Target, the HPr-like protein Crh from Oscillospiraceae (possibly one domain of it): MIRVKITDRNGLHARPAGLVTSIAQAYPGEVFLEKGHERCNAKNIFAVMALEAEYGDFVNVIACGKNSEKIEKEIEKAIQGFDEASSGERSF

Starting binder, a nanobody numbered sequentially along its chain: QVQLQESGGGLVQAGGSLRLSCAASGTIFGKRAEGWYRQAPGKEREFVATILSSGRPGYADSVKGRFTISRDNAKNTVYLQMNSLKPEDTAVYYCAVLRVGPVEPLYWGQGTQVTVSS

The site centres on the target's helical residues Ile45, Phe46, Ala47, Met49 and Ala50, bordered by polar residues including Glu38, Asn41, Asn44 and Glu52. At the start, the binder surrounds Phe46 with Ala33, Tyr37, Phe47, Thr50, Ala96, Leu98 and Leu106. All structures and effects here are computed, and none is confirmed by experiment. Each trial modifies the template, meaning the best design so far.

Trial 1 gives the binder lysine in place of Glu34, aspartate in place of Gly35, serine in place of Thr50 and arginine in place of Gly58. Predicted binding is greatly reduced, and no reliable pose emerges. In the template, Thr50 rests against the target's Phe46 and Met49, and both glycines skim the same patch. Losing a methyl group while adding charges beside these nonpolar side chains may be costly.

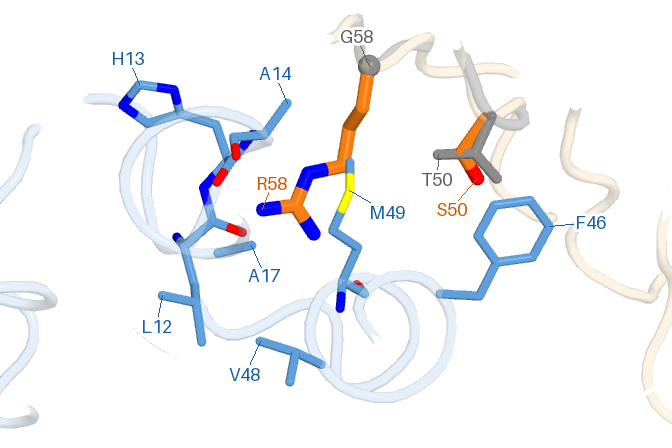
Arginine in place of Gly58 and serine in place of Thr50, overlaid on the template's pose near target Ala14, Phe46 and Met49, with old side chains gray, new ones orange and target residues blue. Here and below, any dashes link polar atoms that lie close in one sampled model; only those that persist from model to model count as bonds in the text.

Trial 2 puts tyrosine in place of Arg32, threonine in place of Leu98, leucine in place of Val100 and aspartate in place of Leu106. Predicted binding is improved, and the pose shifts. In CDR3, Thr98 keeps the contact with target Phe46 and adds a hydrogen bond to Asn44. Where valine had no steady partner, Leu100 reaches the target's Cys40, Ala47 and Ala50 and forms a backbone hydrogen bond with Asn41.

Tyr32 gives up arginine's salt bridge to target Glu38 and hydrogen bond to the Ala50 backbone, but the binder's Lys31 takes over both. Asp106 loses leucine's contact with Phe46. The better CDR3 fit plausibly outweighs that loss, though no substitution can be credited alone. This design becomes the template.

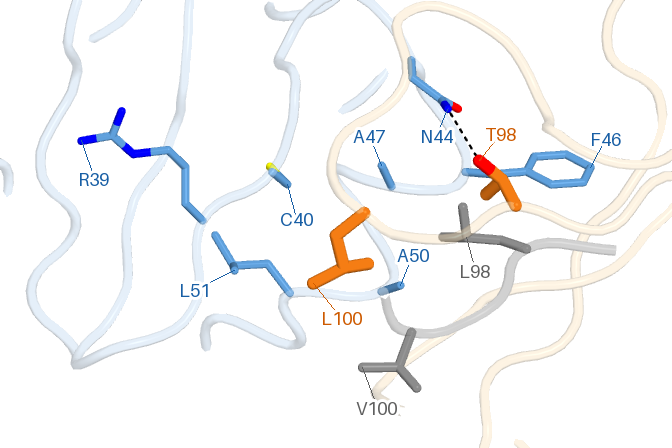
Threonine in place of Leu98 and leucine in place of Val100, with target Cys40, Asn44, Phe46, Ala47 and Ala50.

Trial 3 tests tyrosine in place of Lys31, glutamine in place of Ser54 and asparagine in place of Thr98. The predicted effect is strongly negative, leaving the pose uncertain. Tyrosine cannot reproduce lysine's salt bridge to target Glu38, and asparagine lacks the threonine methyl group that probably suits target Phe46.

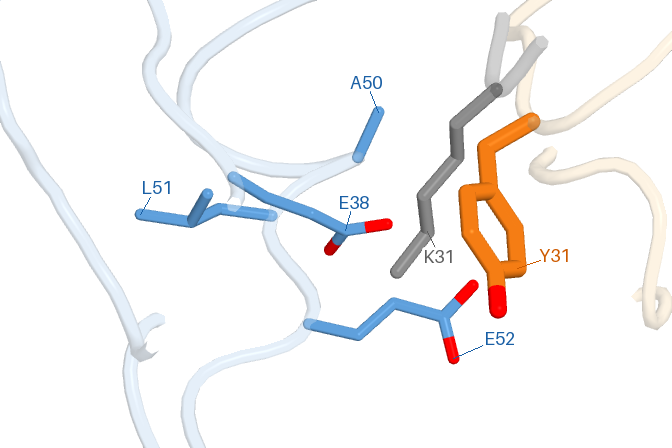
Tyrosine in place of Lys31, overlaid on the template's pose beside target Glu38, Ala50 and Glu52.

Trial 4 combines glutamate in place of Ser53, lysine in place of Ser54, lysine in place of Thr98 and isoleucine in place of Glu104. Predicted binding is sharply reduced, with no dependable pose. A long, charged Lys98 seems ill suited to threonine's spot between the target's Asn44 and Phe46, and Glu53 may repel target Glu52.

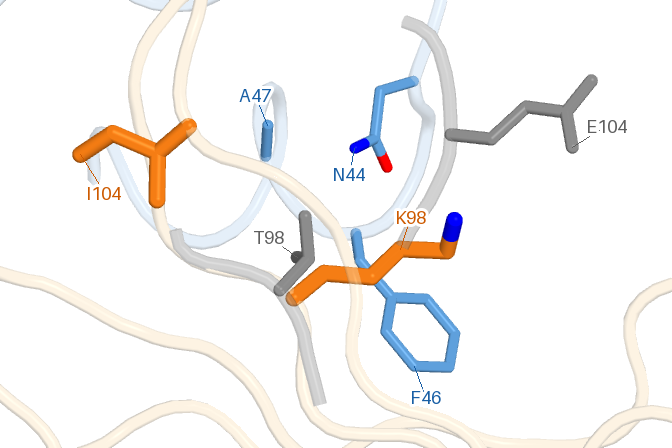
Lysine in place of Thr98 and isoleucine in place of Glu104, overlaid on the template's pose near target Asn44 and Phe46.

Trial 5 has serine in place of Ala33, tyrosine in place of Ser53 and isoleucine in place of Gly58. The predicted effect is large and negative, and the binder cannot be placed reliably. Ala33 lies against target Phe46, where a hydroxyl may be unwelcome. The other substitutions add bulk where the template only grazes target Glu52 and Ala14.

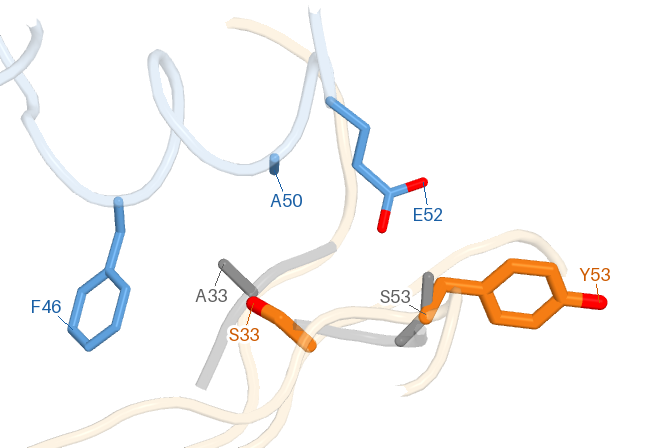
Serine in place of Ala33 and tyrosine in place of Ser53, with target Phe46, Ala50 and Glu52.

Trial 6 introduces leucine in place of Gly35 and aspartate in place of both Ser53 and Ser54. Predicted binding is much reduced, and the pose is unresolved. Both serines lie near target Glu52, so the aspartates probably meet like charge. Leu35 may also crowd target Phe46.

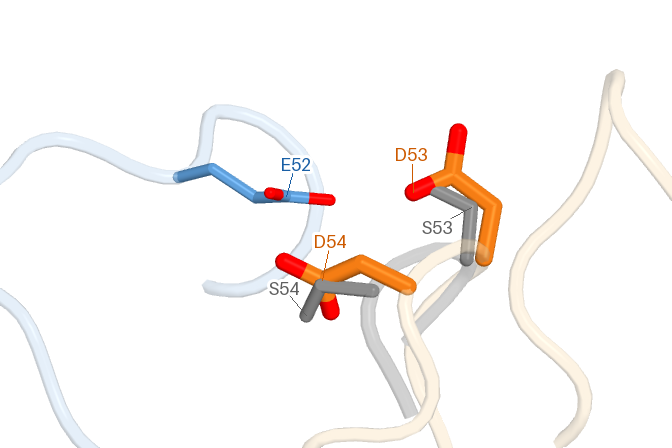
Aspartate in place of Ser53 and Ser54, overlaid on the template's pose beside target Glu52.

Trial 7 uses leucine in place of Ala33, asparagine in place of Thr50 and aspartate in place of Arg56. The effect on predicted binding is strongly negative, without a trustworthy pose. Ala33 and Thr50 both touch target Phe46, so a bulkier neighbour and a more polar one could disturb the fit around its ring. Asp56 also reverses a charge near the target's acidic edge.

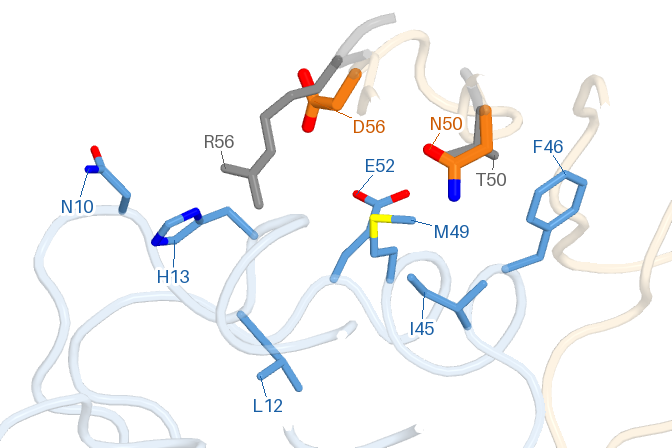
Asparagine in place of Thr50 and aspartate in place of Arg56, overlaid on the template's pose near target Asn10, Phe46 and Met49.

Trial 8 brings glutamate in place of Ala33, leucine in place of Arg56, asparagine in place of Tyr59 and isoleucine in place of Leu100. Predicted binding is heavily reduced, and no pose stands out. Glu33 would press a charge against target Phe46. Isoleucine branches closer to the backbone than leucine and may fit less well against the target's Cys40, Ala47 and Ala50.

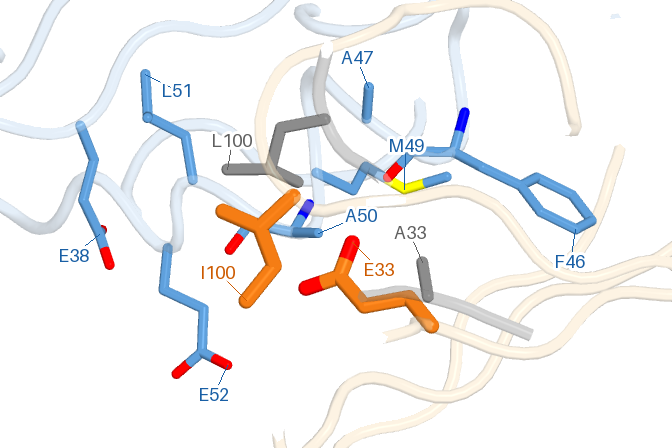
Isoleucine in place of Leu100 and glutamate in place of Ala33, overlaid on the template's pose near target Phe46, Ala47 and Ala50.

Trial 9 puts serine in place of Phe29, arginine in place of Glu34 and leucine in place of Pro57. Predicted binding is greatly improved. Positions 29 and 57 have no steady target contact before or after, and position 34 still only brushes target Phe46.

The changes appear elsewhere. The binder's Tyr37 gains contact with target Ile45, while Lys31 settles against target Glu38 and moves its hydrogen bond from the backbone of Ala50 to that of Leu51. Binder Leu52 loses touch with target Ala50, and Leu100 loses its backbone bond to target Asn41. These exchanges hardly explain the gain, which may arise indirectly through loop shape. All three substitutions enter the template.

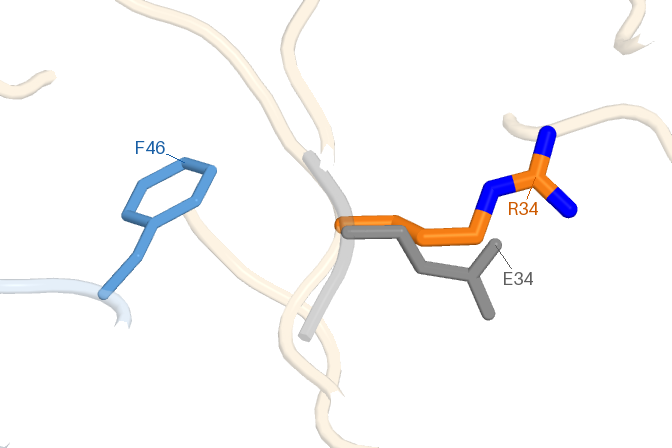
Arginine in place of Glu34, with target Phe46.

Trial 10 tests leucine in place of Tyr32, proline in place of Leu52 and asparagine in place of Arg56. The predicted effect is markedly negative, and the pose becomes uncertain. Leu52 spans the target's Met49 and Glu52, and proline is shorter and constrains the backbone. Asn56 also removes a positive charge near target Glu52 and Glu54.

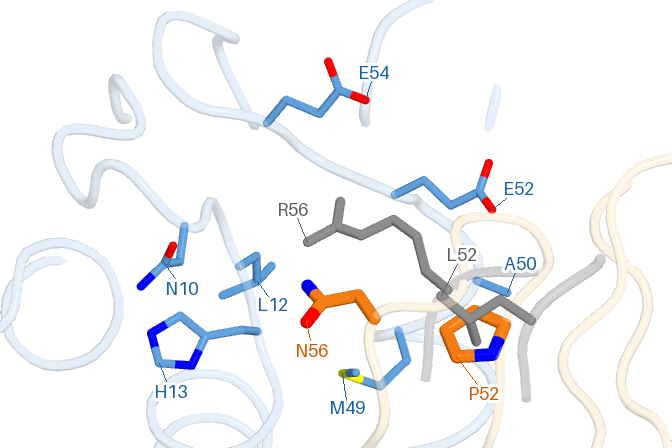
Proline in place of Leu52 and asparagine in place of Arg56, with target Met49, Glu52 and Glu54.

Trial 11 combines methionine in place of Tyr32, arginine in place of Ser54, threonine in place of Ala96 and tyrosine in place of Leu100. Predicted binding is far weaker, with no reliable pose. The substitutions remove the serine that now hydrogen-bonds to target Glu52, and set a large ring where leucine fits against the target's Ala47, Ala50 and Leu51. Either could be responsible.

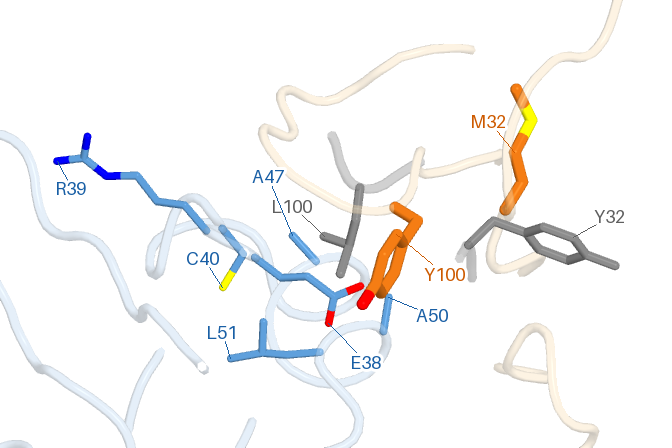
Tyrosine in place of Leu100 and methionine in place of Tyr32, overlaid on the template's pose near target Ala47, Ala50 and Leu51.

Trial 12 makes a single substitution, alanine in place of Thr98. Predicted binding is greatly reduced. Alanine still touches the target's Phe46 and Ala47, but the hydrogen bond to Asn44 disappears, and binder Leu100 loses its contact with Ala47. Threonine therefore matters in this template, probably by both bonding to the target and positioning CDR3.

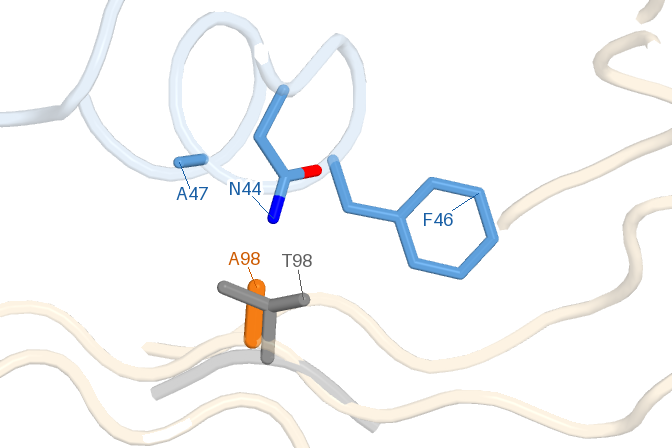
Alanine in place of Thr98, with target Asn44, Phe46 and Ala47.

Trial 13 has proline in place of Leu52, lysine in place of Arg56 and phenylalanine in place of Tyr59. The predicted effect is strongly negative. Lys56 gains a salt bridge to target Glu54 and a hydrogen bond to the Asn10 backbone, and position 59 still just grazes target Ala14. Pro52 keeps target Met49 but loses Glu52. Proline is the likeliest cause, since it also features in trial 10, but it is never tested alone.

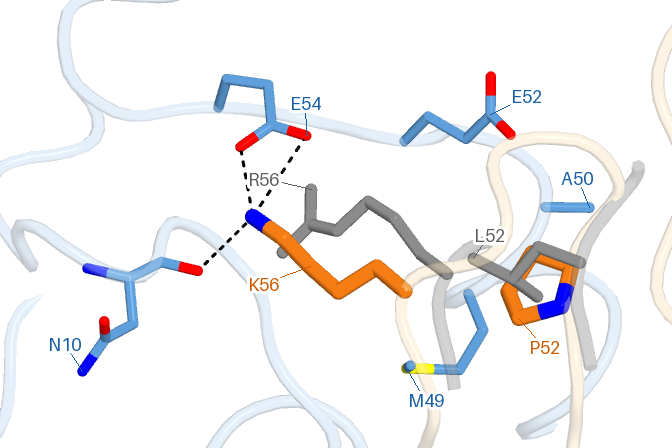
Proline in place of Leu52 and lysine in place of Arg56, with target Asn10, Met49, Glu52 and Glu54.

Trial 14 introduces leucine in place of Gly35, asparagine in place of Gly58, phenylalanine in place of Leu100 and tyrosine in place of Asp106. Predicted binding is sharply reduced, and the pose is undetermined. Every side chain grows, which may crowd the interface, and the aspartate that now hydrogen-bonds to target Asn44 is gone.

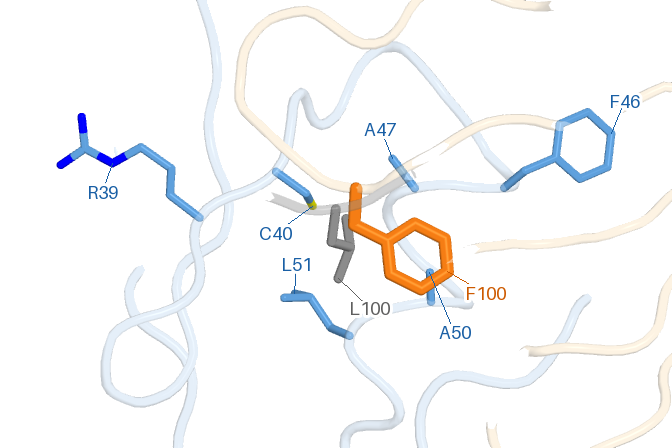
Phenylalanine in place of Leu100, with target Cys40, Ala47, Ala50 and Leu51.

Trial 15 uses arginine in place of Gly35, lysine in place of Leu52 and serine in place of Thr98. The predicted effect is large and negative, with no convincing pose. Serine keeps a hydroxyl but lacks threonine's methyl group, while the new charges would sit beside the target's nonpolar Phe46 and Met49.

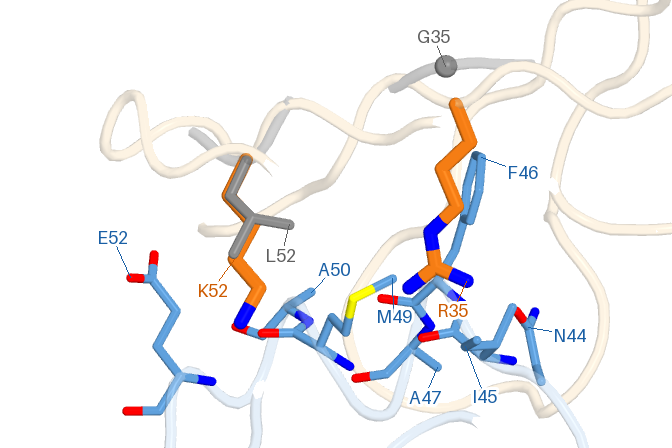
Lysine in place of Leu52 and arginine in place of Gly35, overlaid on the template's pose near target Phe46, Met49 and Glu52.

Trial 16 puts lysine in place of Pro105. Predicted binding is improved. Neither residue contacts the target steadily, and the only gain is a distant hydrogen bond from the backbone of binder Ser54 to target Glu52. Removing proline may relax CDR3, but the contacts do not establish a cause. The substitution is kept.

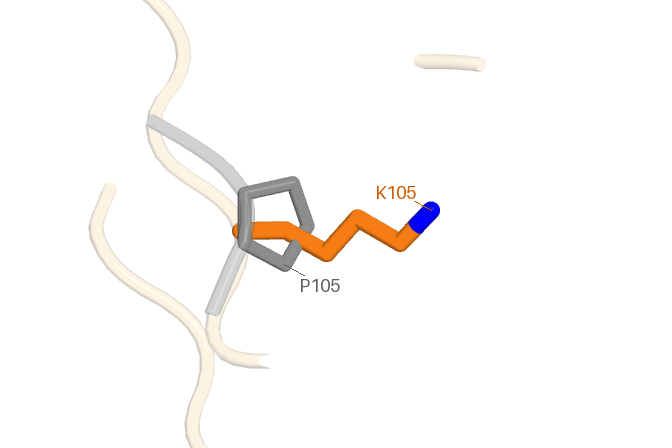
Lysine in place of Pro105, with no target residue close enough to be drawn.

The best design carries the substitutions of trials 2, 9 and 16. Its modelled interface is confident, and its predicted binding is greatly improved over the start.

Final binder: QVQLQESGGGLVQAGGSLRLSCAASGTISGKYARGWYRQAPGKEREFVATILSSGRLGYADSVKGRFTISRDNAKNTVYLQMNSLKPEDTAVYYCAVTRLGPVEKDYWGQGTQVTVSS

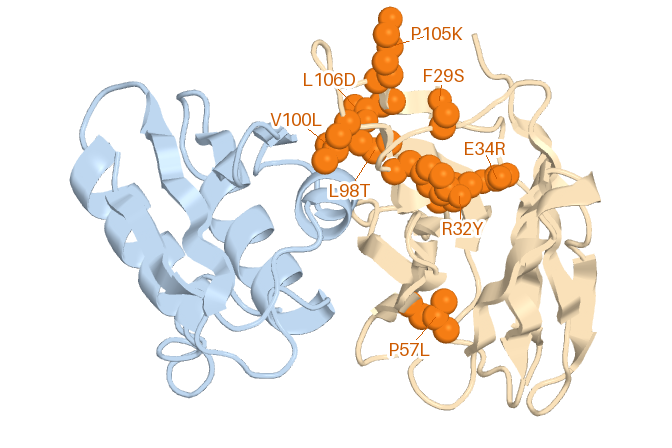
The whole final complex, with the target pale blue, the binder pale orange and side chains that differ from the start as orange spheres.

For this target, the predictions favor a close, uncharged fit around its Ile45, Phe46 and Met49. The binder supplies this with small Ala33, Thr50 and Ala96, aromatic Tyr37 and Phe47, and aliphatic Leu52. Threonine at 98 has the most direct support, touching target Phe46 while hydrogen-bonding to Asn44, which also bonds with binder Tyr37 and Asp106. Leucine at 100 covers the target's Cys40, Ala47, Ala50 and Leu51.

At the rim, the favored design has complementary polar partners: binder Ser54 with target Glu52, Arg56 with Glu54, and Asp61 with Arg15. Binder Lys31 lies against target Glu38, though also near the like charge of Lys35. Positions outside the contact surface, such as 105, can also improve predicted binding.

The predictions disfavor alanine at 98. Less certainly, because these substitutions come in groups, they disfavor added bulk or charge at 33, 35 and 58, proline at 52, acids near target Glu52, and aromatic rings at 100.